Design review of a nanobody against a T9SS type A sorting domain

The surface covered by the nanobody was a patch of strands and adjoining loops, mixing hydrophobic and polar side chains, on a T9SS type A sorting domain-containing protein from the Bacteroidota/Chlorobiota group. All structures and outcomes here were computed from models of the interface, and none was measured.

Target sequence: MRICCGQNPSPLSIYPNPADDAITVRGMEPGTVYHVVDILGQVVRTLLPDTPELKFSLMDLPPGVYTLVSPQHRTQFIRR

Starting nanobody: EVQLVESGGGLVQAGGSLRLSCVASGIISSLTAMAWYRQPPGNERDWVATISGSSPHYADSVKGRFTVSRDNAKNTLYLQMNSLEPEDTATYYCWDILRQIWGQGTLVTVSS

Modelled complex:
Amino acid sequence: MRICCGQNPSPLSIYPNPADDAITVRGMEPGTVYHVVDILGQVVRTLLPDTPELKFSLMDLPPGVYTLVSPQHRTQFIRR
Amino acid sequence: EVQLVESGGGLVQAGGSLRLSCVASGIISSLTAMAWYRQPPGNERDWVATISGSSPHYADSVKGRFTVSRDNAKNTLYLQMNSLEPEDTATYYCWDILRQIWGQGTLVTVSS
């Protein structure tokens, strides 16, 4: 179920943070679904990366705090 | 403090149907994203479906056969599984995406 103690997944790298119009994510697990959620818990993006690195646009998102989430990874970023 | 409990799993013949339920002990709002995952025997946990608001999303392997829904009055998430195949055999888990809370799982076995 959960990854056992002493074997943590590598953290995601997100830049820039804060971001303006786009963001790059490194360390994603290809074939794994990632969700971007807002502070209310609403999914605003669903990502299915083919590679460990993905760049995507933030231009249709309002400024605020967002969380990129999968079962193994969770990291926040700020959209300016 | 939200706890999730899945039920409805069991043994079913190929081509059959099951409906899984996931009951939350706390409040699940219509805005809270929830997901179903499954873990086939000897394999890693795979994404099945997600619902956020009224918007469902599905893995390609289950599109057209599975339907995720929720009943906010009952704090319950559902997975309707139709046209089941032996490859659907797995323990099914519900997951509260924002709170990062998993249920205990319910076993589905599909025999030919």

Numbering runs sequentially along each chain, without an antibody scheme. The nanobody initially met the target through all three CDRs, while its framework residues Y37 and W102 lay against target P71 and its W47 against target V33. Each variant was compared with the parent, the best design up to that point.

H57D changed a CDR2 histidine that had no consistent contact with the target. Its predicted consequence for complex formation was a gain, and it became the parent. The aspartate only grazed target T46, so direct contact explained little of the benefit.

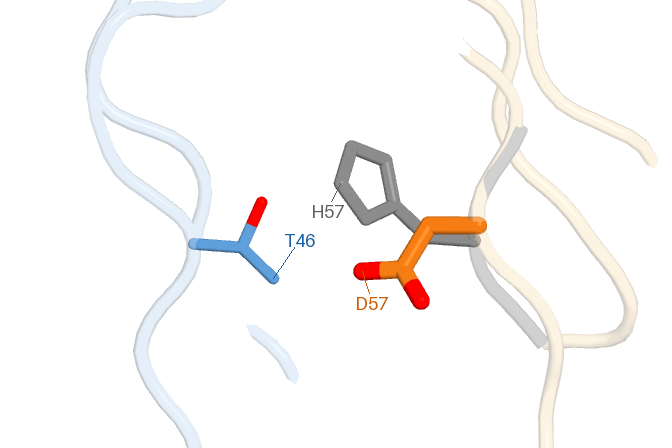
H57D near target T46, with the old side chain in gray, the new one in orange and target residues in blue. Here and below, any dashes link polar atoms that lie close in one sampled model; some don't hold up in repeat predictions, and the text doesn't count them.

T32V replaced a CDR1 threonine resting against target G41. With this swap the modelled complex was about as tight as before, and the parent stayed. Valine, similar in shape, kept the contact, suggesting that the hydroxyl mattered little, although binder A33 lost its backbone hydrogen bond to G41.

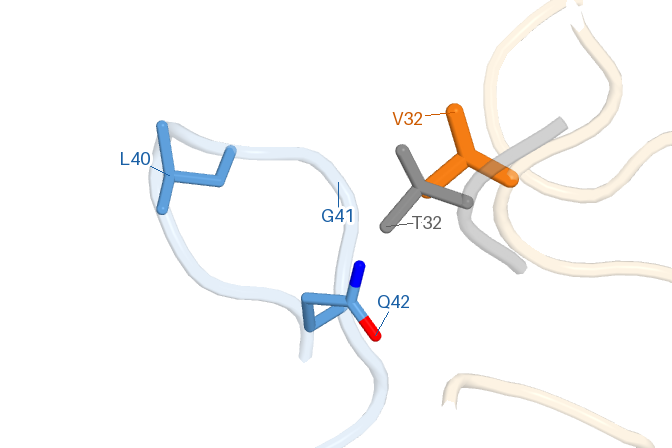
T32V beside target L40, G41 and Q42.

S52D+L98W altered a CDR2 serine that touched target V43 and hydrogen-bonded to its backbone, and a CDR3 leucine lying against target G41. The pair reduced predicted binding and was dropped. Aspartate kept the hydrogen bond but lost the packing, tryptophan settled on target V37, and binder W47 reached target T46. Neither swap could be blamed individually.

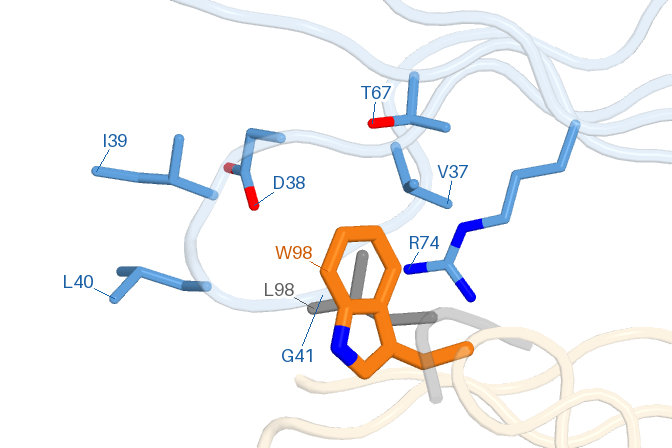
L98W with target V37, G41, T67 and R74.

I97V shortened a CDR3 isoleucine that sat against target H35 and V69. The computed verdict was beneficial, and the swap was carried forward. Valine held both contacts, while binder L31 reached target Q42 and binder L98 gained contact with target V37 and a backbone hydrogen bond to target R74. Removing one carbon probably let the loop seat more closely.

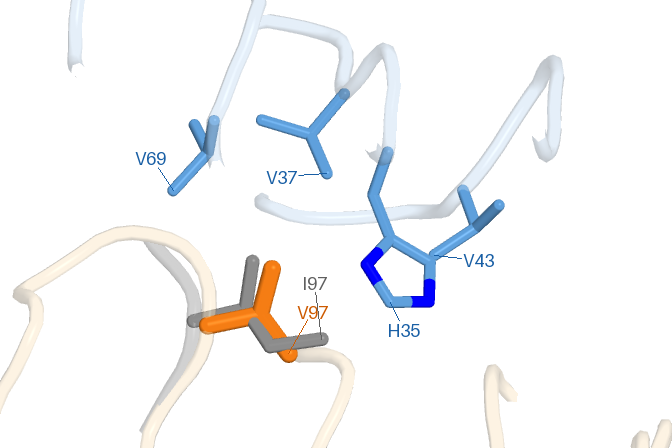
I97V among target H35, V37, V43 and V69.

S52N changed only the serine that touched and hydrogen-bonded to target V43. It was unfavorable for predicted binding and was set aside. Asparagine kept those interactions and added target Q42, and binder A33 reached V43. However, binder T50, V97 and L98 lost their packing against target H35, V69 and V37, respectively. The larger side chain may have won local contact by displacing the rest of the interface.

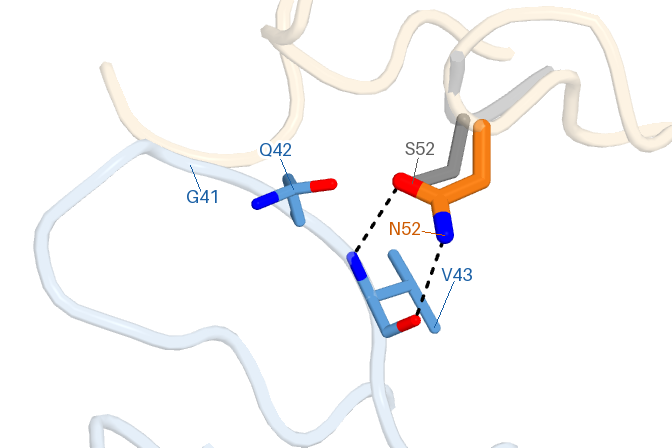
S52N next to target G41, Q42 and V43.

L98I swapped the leucine that now touched target V37, G41 and T67 and made a backbone hydrogen bond with target R74. It made no real difference to predicted complex formation, so leucine remained. Isoleucine kept everything except T67, and binder D57 gained a hydrogen bond to target T46. The site appeared to tolerate a change in branching.

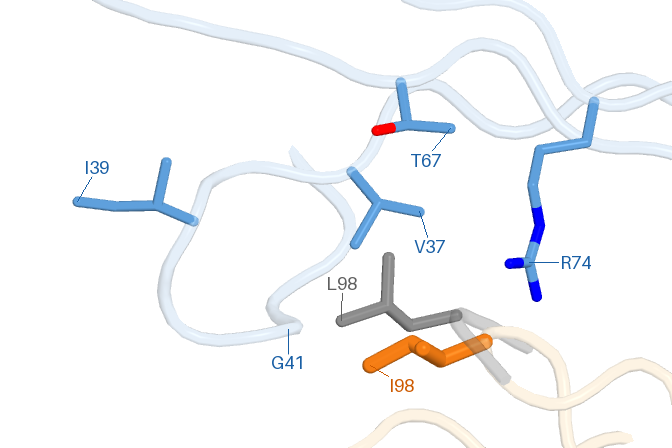
L98I with target V37, G41, T67 and R74.

Q100V replaced a CDR3 glutamine that in this parent lay along target V69 and R74 and hydrogen-bonded to the backbone of target S70 and H73. The modelled complex was much weaker, and the variant was discarded. Only the R74 contact survived. Valine is short and has no polar tip, which plausibly left it unable to reach and satisfy the target backbone.

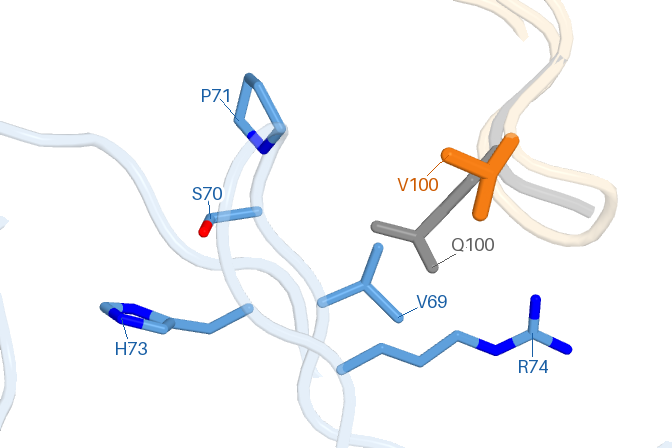
Q100V beside target V69, S70, H73 and R74.

T50N changed a CDR2 threonine that both pressed against target H35 and hydrogen-bonded to it. It sharply reduced expected binding and was rejected. Asparagine still touched H35, without the hydrogen bond. Binder L98 also left target V37 and G41, and binder Q100 lost its bond to target H73. These distant losses suggested that the longer, flat amide fitted poorly and shifted the nanobody.

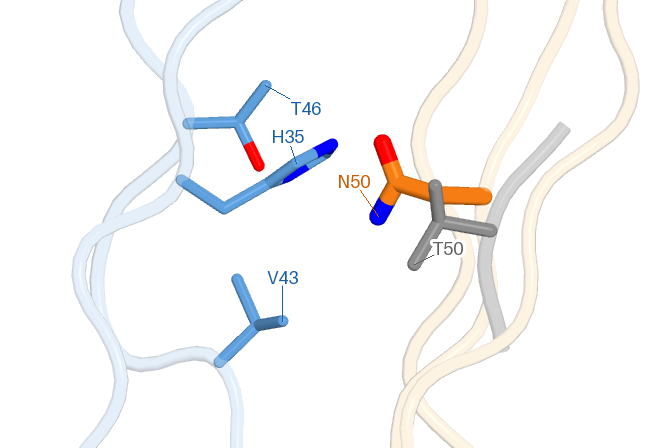
T50N near target H35, V43 and T46.

T50S removed just the methyl group from that threonine at target H35. The prediction was detrimental, and threonine stayed. Serine preserved the hydrogen bond but lost the packing, and binder L98 again left target V37 and G41, though binder D57 bonded to target T46. The hydroxyl alone was evidently not enough, which pointed to a role for the branched shape.

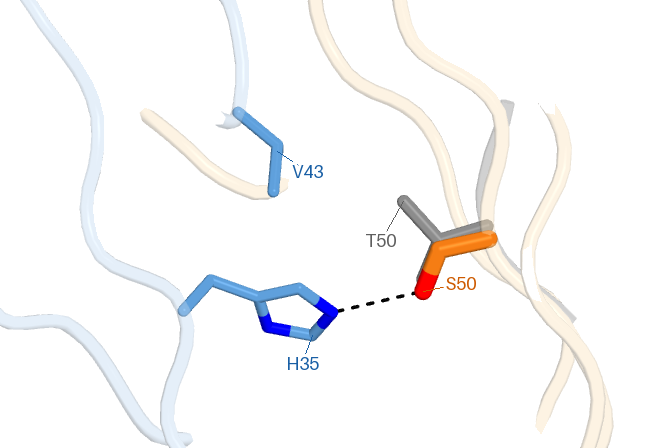
T50S near target H35 and V43.

Q100K replaced the glutamine bonded to the backbone of target S70 and H73. It was unfavorable for modelled binding and was not kept. Lysine lay along target V69, P71 and R74 and bonded to the P71 backbone instead. Binder L31 lost target Q42, and binder L98 lost target V37 and G41. Length apparently could not substitute for an amide, which can both donate and accept hydrogen bonds.

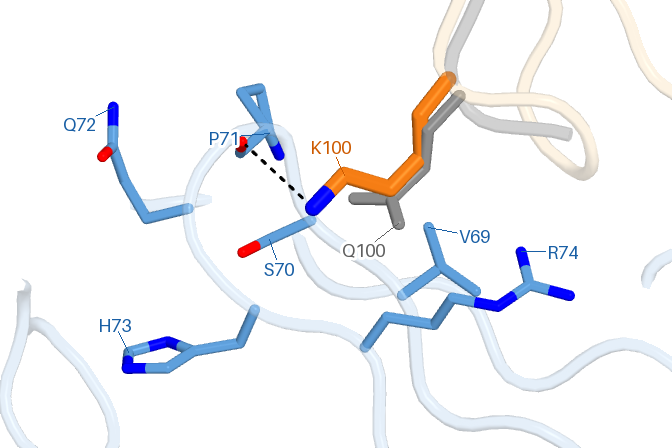
Q100K with target V69, S70, P71, H73 and R74.

S52I+V97P changed the serine at target V43 together with the valine against target H35 and V69. The predicted consequence was a large loss, leaving the parent in place. No reliable binding arrangement emerged, so there were no contacts to interpret. Isoleucine removes a hydroxyl and proline constrains the backbone, and either or both could have been responsible.

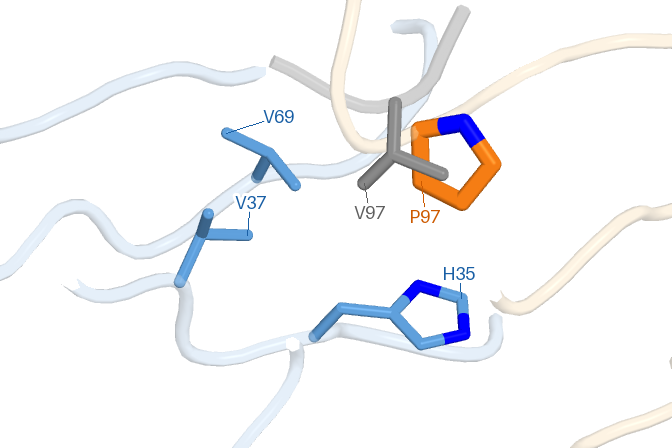
V97P with target H35, V37 and V69.

Q100E put a carboxylate in place of the amide that bonded to target S70 and H73. The computed complex was weaker, and glutamine was retained. Glutamate touched target R74 and formed a salt bridge with it, but lost the backbone bonds and target V69. Binder V97 also left V69, and binder L98 left target V37. The charge pair seemingly could not repay the loss of the amide's interactions.

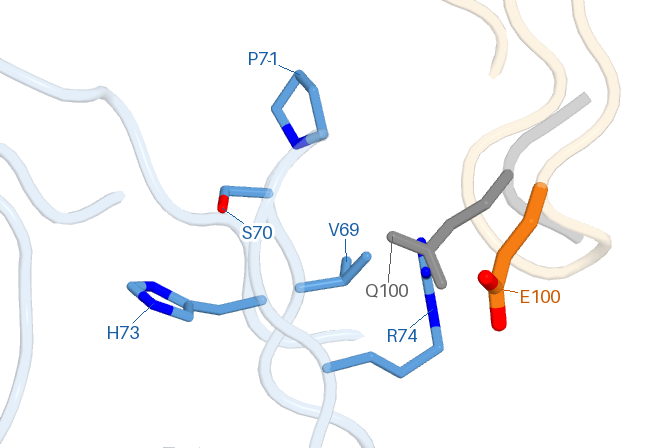
Q100E beside target V69, S70, H73 and R74.

L98Y introduced an aromatic ring for the leucine on target V37, G41 and T67. It did essentially nothing to predicted binding, and the parent was unchanged. Like isoleucine, tyrosine kept V37, G41 and the backbone bond to target R74 while losing T67. There seemed to be room for extra bulk but no reward for it.

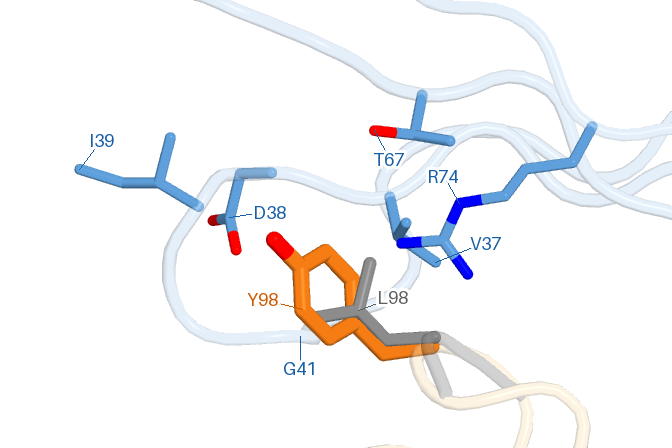
L98Y with target V37, G41, T67 and R74.

S55G+P56T changed two CDR2 residues, neither in regular contact with the target. The modelled verdict was beneficial, and both swaps entered the parent. The new residues also stayed clear of the target, but their neighbors engaged it: binder S52 touched Q42, binder S54 bonded to the V43 backbone, and binder D57 bonded to T46. Binder L98 lost target G41. Adding glycine and removing proline may have freed the loop to settle, though their contributions were not separated.

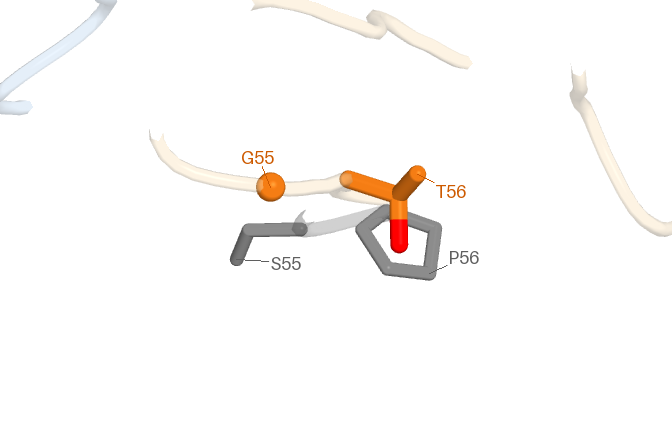
S55G+P56T, with no target residue near enough to be drawn.

T50V exchanged the hydroxyl that bonded to target H35 for a methyl group. It was favorable for predicted binding and was adopted. Valine stayed against H35 without a hydrogen bond, and binder D57 lost its bond to target T46. Taken with the serine and asparagine variants, this suggested that a compact, branched side chain mattered more here than hydrogen bonding.

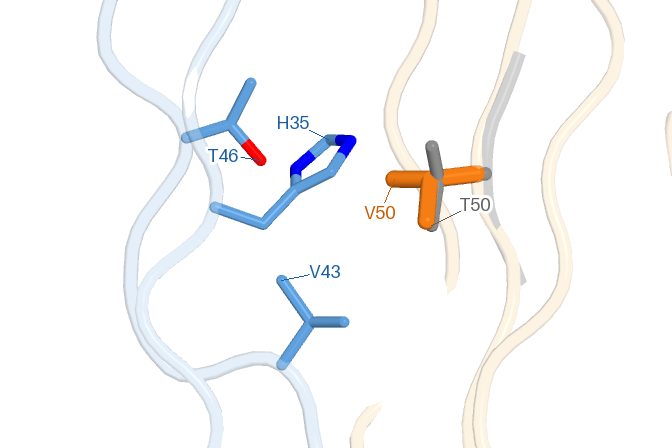
T50V near target H35, V43 and T46.

V97Q replaced the valine against target H35 and V69 with a longer, polar residue. Its computed effect on complex formation was a large loss, so valine stayed. The model gave no dependable placement of the nanobody. Since even isoleucine had done worse than valine, a snug site suited to a small hydrophobic group was a reasonable inference.

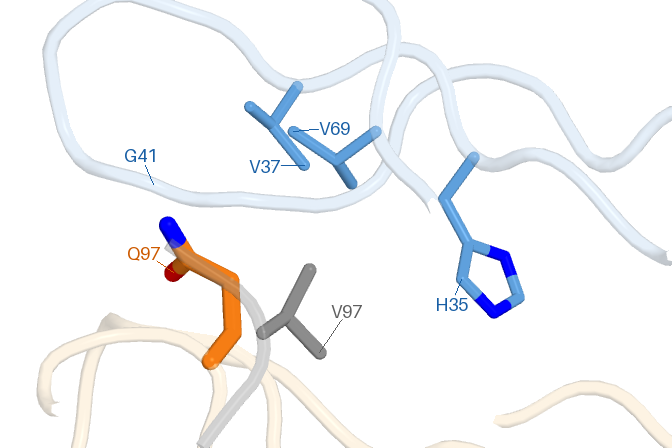
V97Q among target H35, V37, G41 and V69.

The best design overall carried T50V+S55G+P56T+H57D+I97V. It was predicted to bind far better than the starting nanobody, with a confidently modelled interface.

Final nanobody: EVQLVESGGGLVQAGGSLRLSCVASGIISSLTAMAWYRQPPGNERDWVAVISGSGTDYADSVKGRFTVSRDNAKNTLYLQMNSLEPEDTATYYCWDVLRQIWGQGTLVTVSS

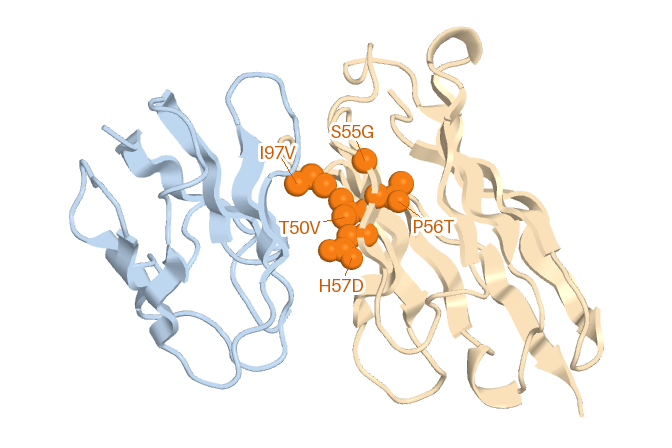
The final complex, with the target in pale blue, the binder in pale orange and side chains that differ from the start as orange spheres.

For this target, the predictions favored small, branched hydrophobic residues on the strand surface: binder V50 against target H35, and binder V97 against H35 and V69. They favored glutamine at binder position 100 to meet the backbone of target S70 and H73, and a small serine at 52, joined by S54, at the backbone of target V43. Binder position 98, over target V37, accepted leucine, isoleucine or tyrosine. Binder Y37, W95 and W102 surrounded target P71, and W47 covered target V33, H35 and T46, though none of these aromatics was varied.

The predictions also favored the G55 and T56 pair and D57 in CDR2, despite little direct contact. They argued against serine or asparagine at 50, asparagine at 52, glutamine at 97, and valine or a charged residue at 100, even one that formed a salt bridge with target R74.